Side-chain replacements in a minibinder against a DUF427 protein

This site on the DUF427 domain-containing protein from Rhodobacterales posed a problem of mixed chemistry. Its hydrophobic side chains lay among charged groups and exposed backbone, so a binder had to cover nonpolar surface without leaving polar atoms stranded. All structures and outcomes here were computed, and none was measured.

Target sequence: MSDHITIRKAPGKWSVRSGGAILGESSDALELSEGDLPPVIYFPRADIAMAFLDRSDKTTHCPHKGDASYYSIVNRSSVTKDAVWSYEDPLPAMERIKGYLAFVLSDSVKVEQI

Starting binder, 69 residues: GEVERLIREVQAMLDRGPLSPRRRRQFRRLLARLRAMGGELGSPIDRRFLERMARELERLKDAFYEEQQ

The predicted pose of the binder on its target:
């Protein structure tokens, strides 16, 4: 299995919706590709409506990226738990995504090029 | 009520002098969220959600004023 990781500026403009409402959009998102996995879009924190995110206690570790912190998304009448992760202090090779936000896709959380 | 007050504040920011296209989109998006709430207040969840909208407004205002200075 190839674990080769590349990061590039994501082409075009991207949006993320939660519960039918746009949580953010960006022309400055980054695309992370890892081996044969689908690419992951990382959004600048400044382009996301952070007041609707709550930091959770969940963390995970990737030996190539570091420790991921998680946030839950607060919608009007529901909470999507642990639906956002961020490498707030990544390993040096991943410095480019430091503080960016990536989203766990589901029926209620959609990331799309626009 | 408070939803209407926040709507007026967002509209005042949109009517203010030069917002960047990025900031204008952010304020317009917050306005859309406020309008989607309508006037339905009455549950703790709705009040907490409204408080988050107020915090997002302050975050956007702070970012705008920091850009001015």
């Amino acid at each position: 299995m190839s674990d080769h990781i590349t990061i590039r500026k994501a082409p075009g403009k991207w949006s993320v919706r939660s519960g039918g409402a746009i949580l953010g959009e960006s022309s400055d998102a980054l695309e992370l590709s890892e081996g044969d996995l689908p690419p992951v879009i990382y959004f600048p924190r400044a382009d996301i409506a952070m007041a609707f995110l709550d930091r959770s206690d969940k963390t995970t570790h990737c030996p190539h990226k570091g420790d991921a912190s998680y946030y839950s998304i607060v919608n009007r009448s529901s909470v999507t738990k642990d639906a956002v992760w961020s490498y707030e202090d990544p390993l040096p090779a991943m410095e480019r995504i430091k503080g960016y936000l990536a989203f766990v896709l589901s029926d209620s959380v959609k990331v799309e090029q626009i | 009520g408070e939803v209407e007050r926040l709507i007026r504040e967002v509209q005042a920011m949109l009517d203010r002098g030069p917002l960047s296209p990025r900031r204008r989109r952010q304020f317009r998006r917050l306005l859309a969220r406020l309008r989607a709430m309508g006037g339905e207040l009455g549950s703790p969840i709705d009040r907490r959600f409204l408080e988050r909208m107020a915090r997002e407004l302050e975050r956007l205002k702070d970012a705008f004023y920091e850009e001015q200075q």

The binder presented its second and third helices to the site, which included the target's nonpolar I22, F52 and V74 and its charged E25, D47, D54 and R76. Each candidate was made from, and compared with, the best design at that point, called the parent sequence.

1. E56I, in the binder's third helix, was predicted to be strongly deleterious. The glutamate had rested against target A49, A51 and F52 and hydrogen-bonded to the A51 backbone. Isoleucine's side chain cannot make that bond, which may explain why the candidate had no reliable bound structure.

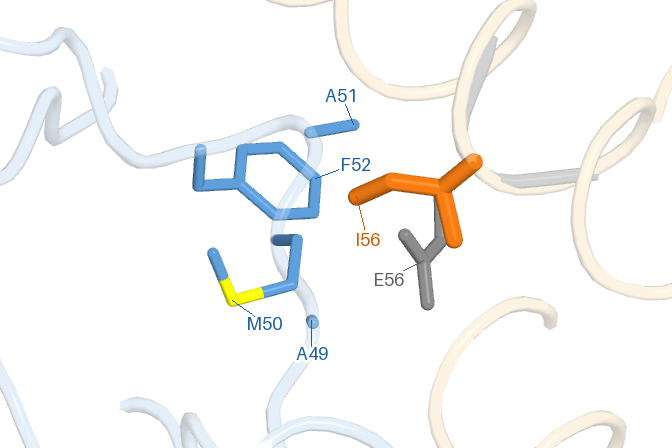
E56I overlaid on the parent's pose, with the old side chain gray, the new one orange, and target A49, M50, A51 and F52 blue. In every panel, a dashed line is a polar contact in that particular model; the description keeps to bonds found in a majority of the models.

2. R52I, also in the third helix, lowered predicted affinity. Arginine had lain against target F52 and V74, hydrogen-bonded to the A51 backbone and formed a salt bridge with D54. The candidate's placement was uncertain, but a short hydrocarbon could presumably replace neither polar interaction.

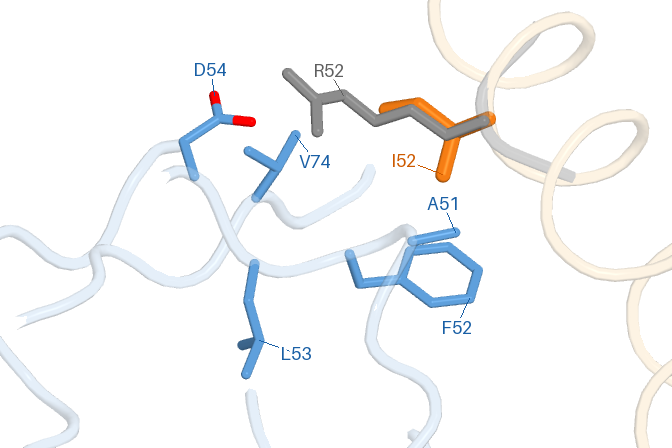
R52I beside target A51, F52, D54 and V74.

3. R22E in the second helix, together with E56D, gave a large predicted loss and no dependable pose. The first replacement reversed a charge that had paired with target D28 and D47, while the second shortened the side chain reaching target A51. This candidate could not separate their effects.

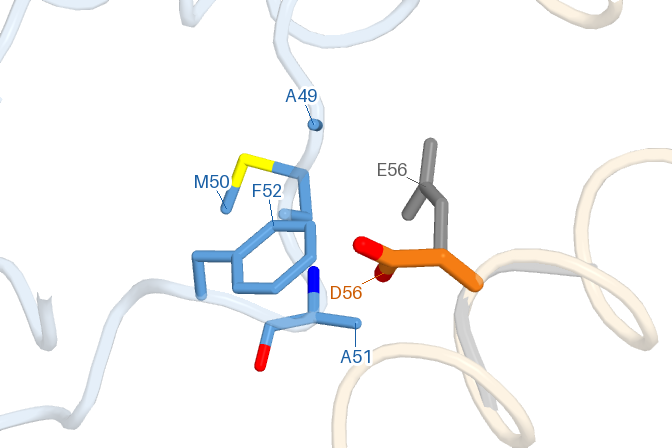
E56D overlaid on the parent's pose, near target A49, A51 and F52.

4. F49Y, in the third helix, was predicted to bind better and entered the parent sequence. Tyrosine kept phenylalanine's contacts with target F52, N75 and R76, though not V74. Its hydroxyl may suit this partly polar edge of the site, although no new hydrogen bond appeared.

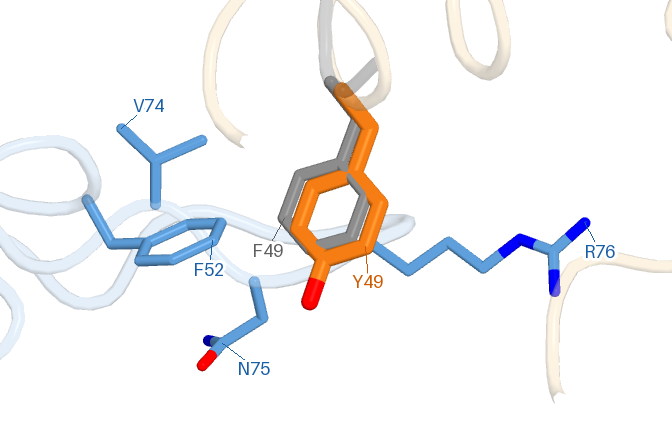
F49Y among target F52, V74, N75 and R76.

5. With E56D alone, the modelled interface deteriorated sharply, and the binder could not be placed with confidence. Aspartate retains the charge but is one methylene shorter, suggesting that the position depended on glutamate's reach to the target's A51 backbone and the surrounding nonpolar surface.

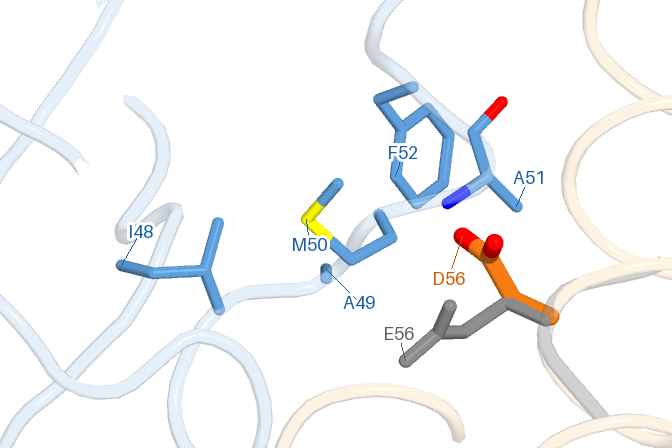
E56D superimposed on the parent's pose, with target I48 through F52.

6. R25E, in the second helix, was predicted to be neutral and was not kept. Arginine had sat near the like-charged target K13, whereas glutamate made no lasting contact. Removing that possible repulsion without gaining a partner apparently mattered little.

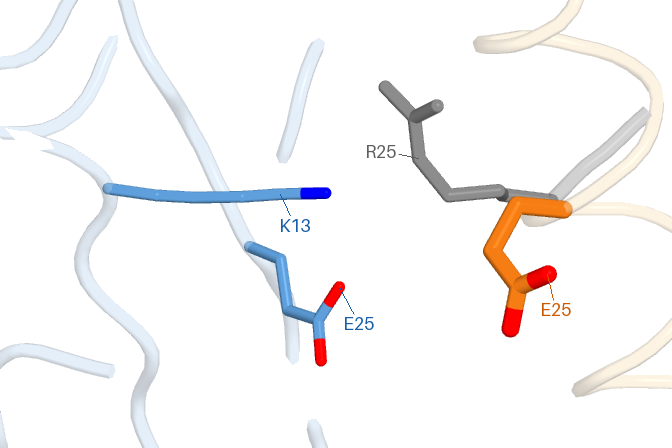
R25E with target K13 and E25.

7. The candidate combining R33F in the second helix with R59F in the third was predicted to bind worse. F33 touched target A21 and F52 but lacked arginine's hydrogen bond to the I22 backbone. F59 gave up both the bond to the target's I48 backbone and the contact with M50. Binder A36 also lost its bond to target R76, and binder E56 its contact with target F52. The missing hydrogen bonds plausibly contributed, though neither replacement could be singled out.

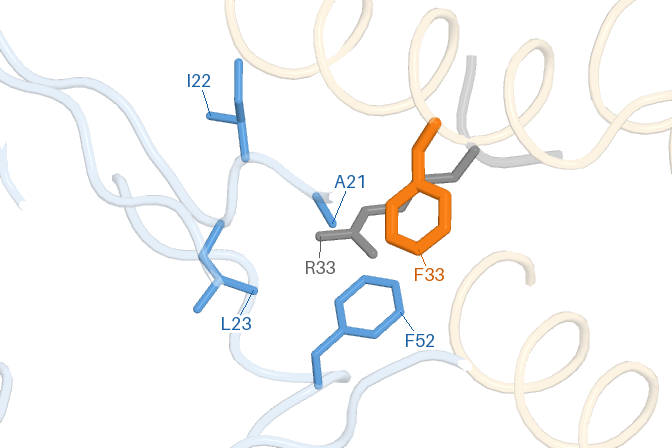
R33F near target A21, I22, L23 and F52.

8. R33Y with A36W, both in the second helix, left predicted affinity far lower. R33 had engaged target I22 and F52, and the backbone of A36 had bonded to target R76. Two bulky rings may have crowded this face, but no trustworthy pose was available to show it.

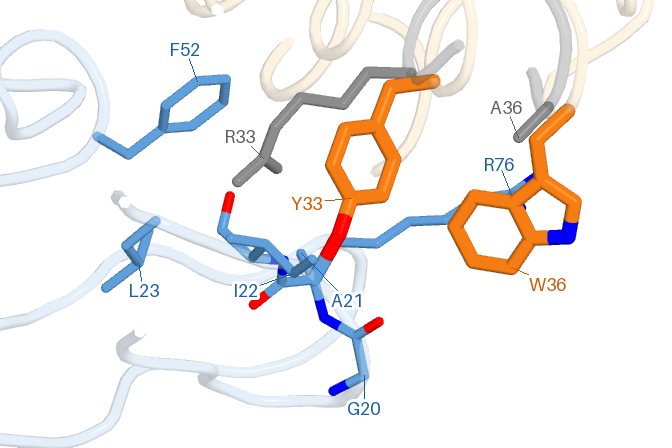
R33Y and A36W with target A21, I22, F52 and R76.

9. D46Y, in the third helix, was predicted to be highly deleterious. Aspartate had formed a salt bridge with target R76. The candidate found no convincing binding mode, perhaps because a large neutral ring could not supply that charge pairing.

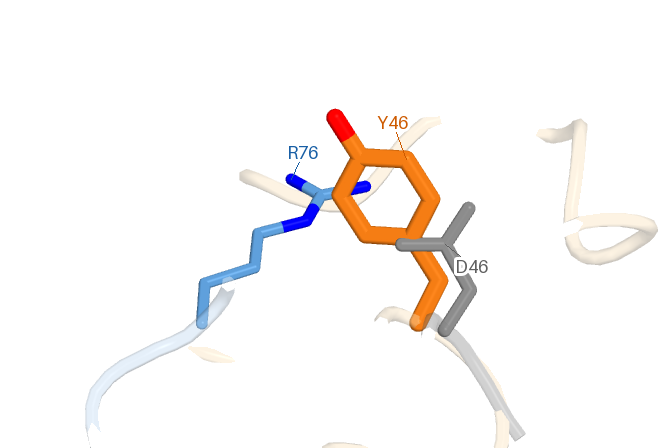
D46Y overlaid on the parent's pose, beside target R76.

10. Y49H brought a large predicted loss. Tyrosine had lain against target F52, N75 and R76, and with histidine the bound arrangement became uncertain. The smaller, more polar ring probably covered this patch less well than either tyrosine or phenylalanine.

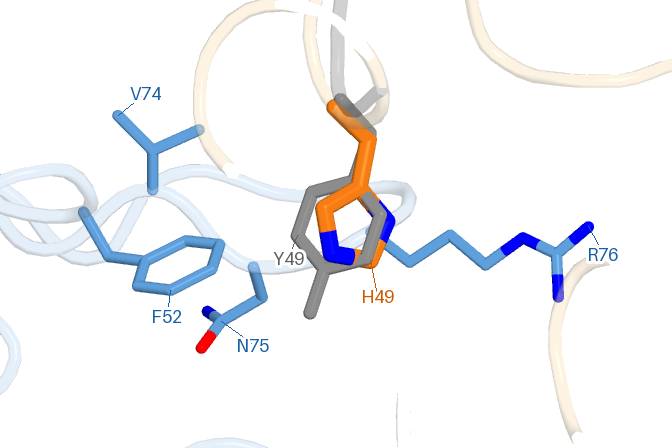
Y49H superimposed on the parent's pose, with target F52, V74, N75 and R76.

11. Y49F paired with R59A was predicted to bind far worse, with no well-defined complex. The first replacement undid the earlier predicted gain, and the second removed the side chain that reached target I48 and M50. Both may have contributed, in unknown proportions.

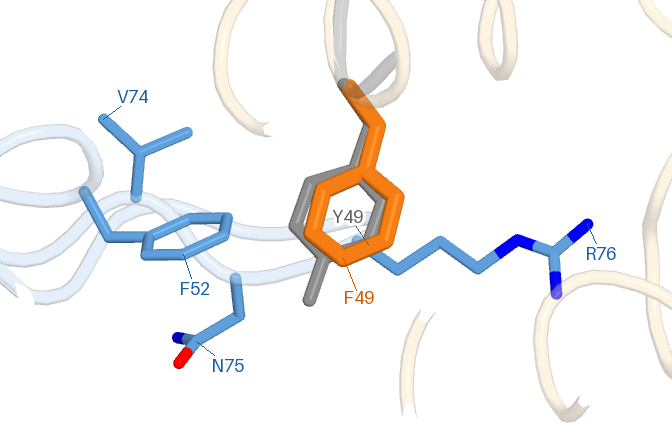
Y49F overlaid on the parent's pose, among target F52, V74, N75 and R76.

12. R29I, in the second helix, produced a large predicted gain and was carried forward. Isoleucine stayed in contact with target I22 and E25 while giving up arginine's salt bridge to E25. Binder R25 also no longer sat close to target K13. A compact hydrophobic group beside I22 seems to have been worth more than the ion pair, as can happen when charges are exposed to water.

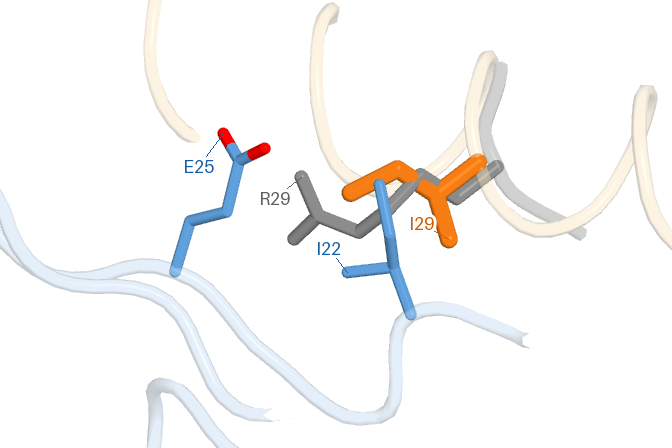
R29I beside target I22 and E25.

13. With R52Y and E56Y together, the modelled interface deteriorated severely. Both original side chains had bonded to the target's A51 backbone and touched F52, and the arginine had also paired with target D54. No credible pose emerged, and rigid rings likely could not reproduce that polar geometry.

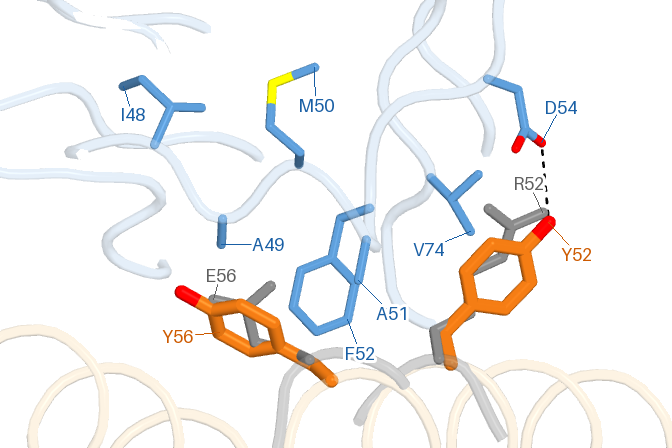
R52Y and E56Y with target A49, A51, F52, D54 and V74.

14. G42E, in a binder loop, left predicted affinity essentially unchanged, so the parent sequence stood. Neither residue made a persistent contact with the target, consistent with a position outside the interface.

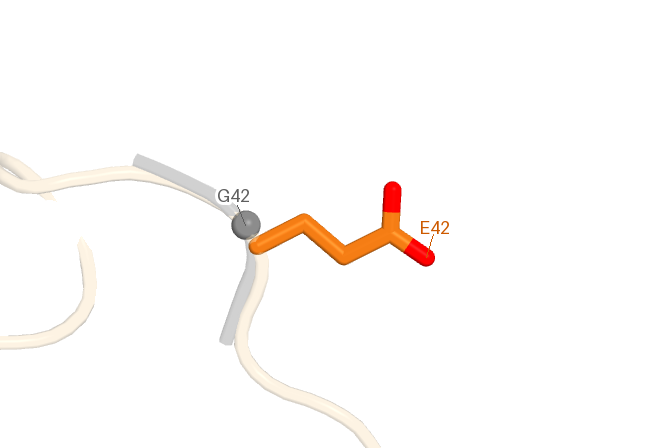
G42E, with no target residue near enough to be drawn.

15. R25H was predicted to be deleterious. In this parent sequence, arginine formed a salt bridge with target E25. Histidine still touched E25 but offered a hydrogen bond instead, and binder I29 lost its own contact with that residue. The salt bridge had been absent from the parent of R25E, which may explain the differing outcomes.

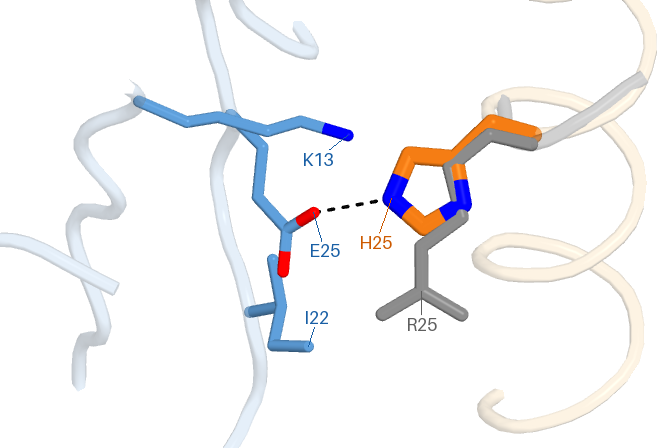
R25H near target K13, I22 and E25.

16. P18T and L41P, both in binder loops, were jointly predicted to be beneficial and joined the parent sequence. Neither position engaged the target consistently before or after, and binder M37 stopped packing against target R76. The contacts did not explain the gain, and neither replacement was tested alone.

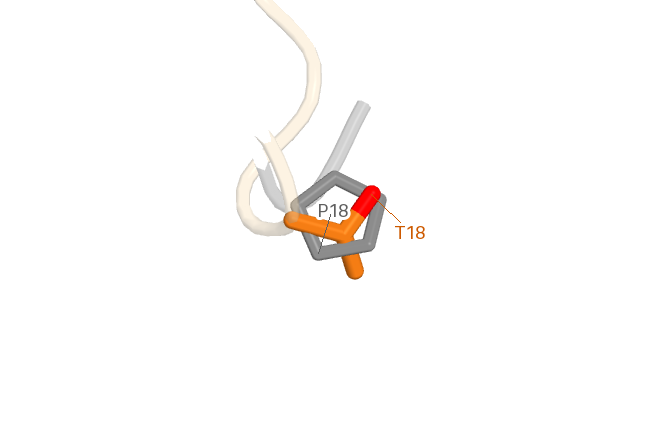
P18T, with no target residue within drawing distance.

17. E56W made predicted affinity much lower. Tryptophan still lay against target A49, A51 and F52 but lost the hydrogen bond to A51. Binder R59 lost its bond to target I48, and target E25 lost both its salt bridge with binder R25 and its contact with binder I29. New links from R25 to target D47 and the E25 backbone, and from binder R33 to the target's A21 backbone, evidently did not compensate.

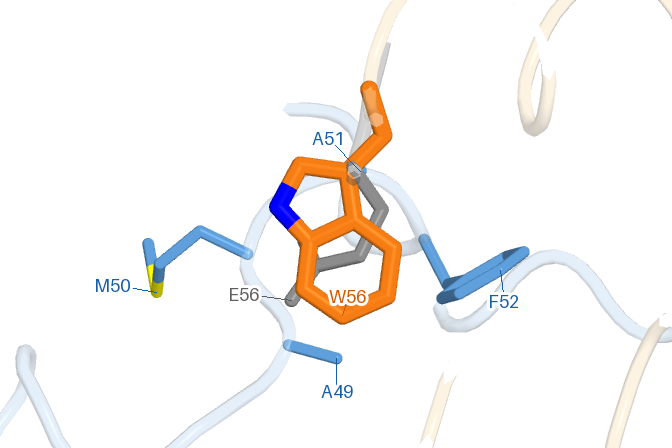
E56W beside target A49, M50, A51 and F52.

18. E56L was predicted to bind worse. Leucine touched only target A49, and the bonds from binder positions 56 and 59 to the target backbone disappeared, although binder R22 gained one to the backbone of target A46. Nonpolar contact again seemed a poor substitute for glutamate's hydrogen bond.

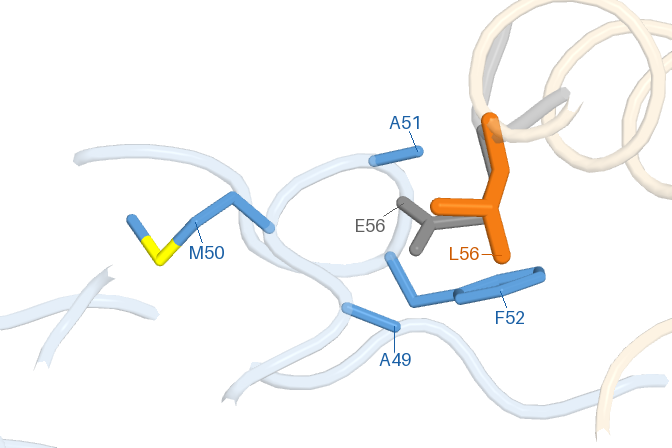
E56L with target A49, M50, A51 and F52.

The best design overall was candidate 16, carrying P18T, R29I, L41P and F49Y. It had a confidently modelled interface and was predicted to bind far better than the starting binder.

Final sequence: GEVERLIREVQAMLDRGTLSPRRRRQFRILLARLRAMGGEPGSPIDRRYLERMARELERLKDAFYEEQQ

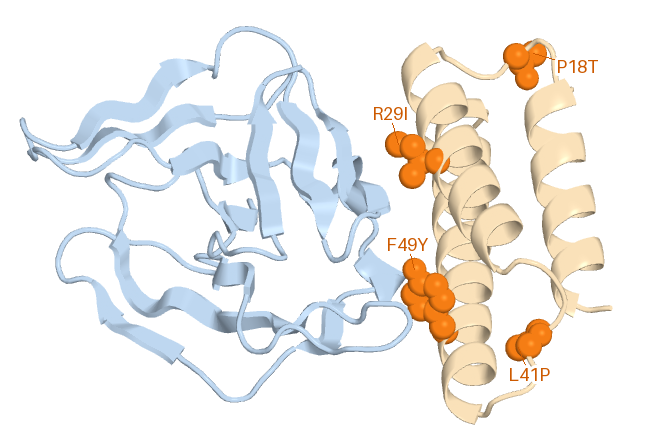
The final complex, with the target pale blue, the binder pale orange, and side chains that differ from the start shown as orange spheres.

The predictions favored a binder that surrounded target F52 while hydrogen-bonding to the nearby backbone. The clearest preference was for glutamate at binder position 56, where shorter, aliphatic and aromatic alternatives all fared worse. Binder R52, reaching target A51 and D54, and binder D46, paired with target R76, also appeared important, as did binder R25 when it paired with target E25. Binder R33 and R59 supplied further bonds to the target backbone, though they were replaced only in combinations.

For nonpolar contact, the predictions preferred isoleucine at binder position 29, against target I22, and tyrosine at position 49, against target F52, N75 and R76. They disfavored histidine at 49 and, above all, trading side chains that reached the target backbone for hydrophobic bulk.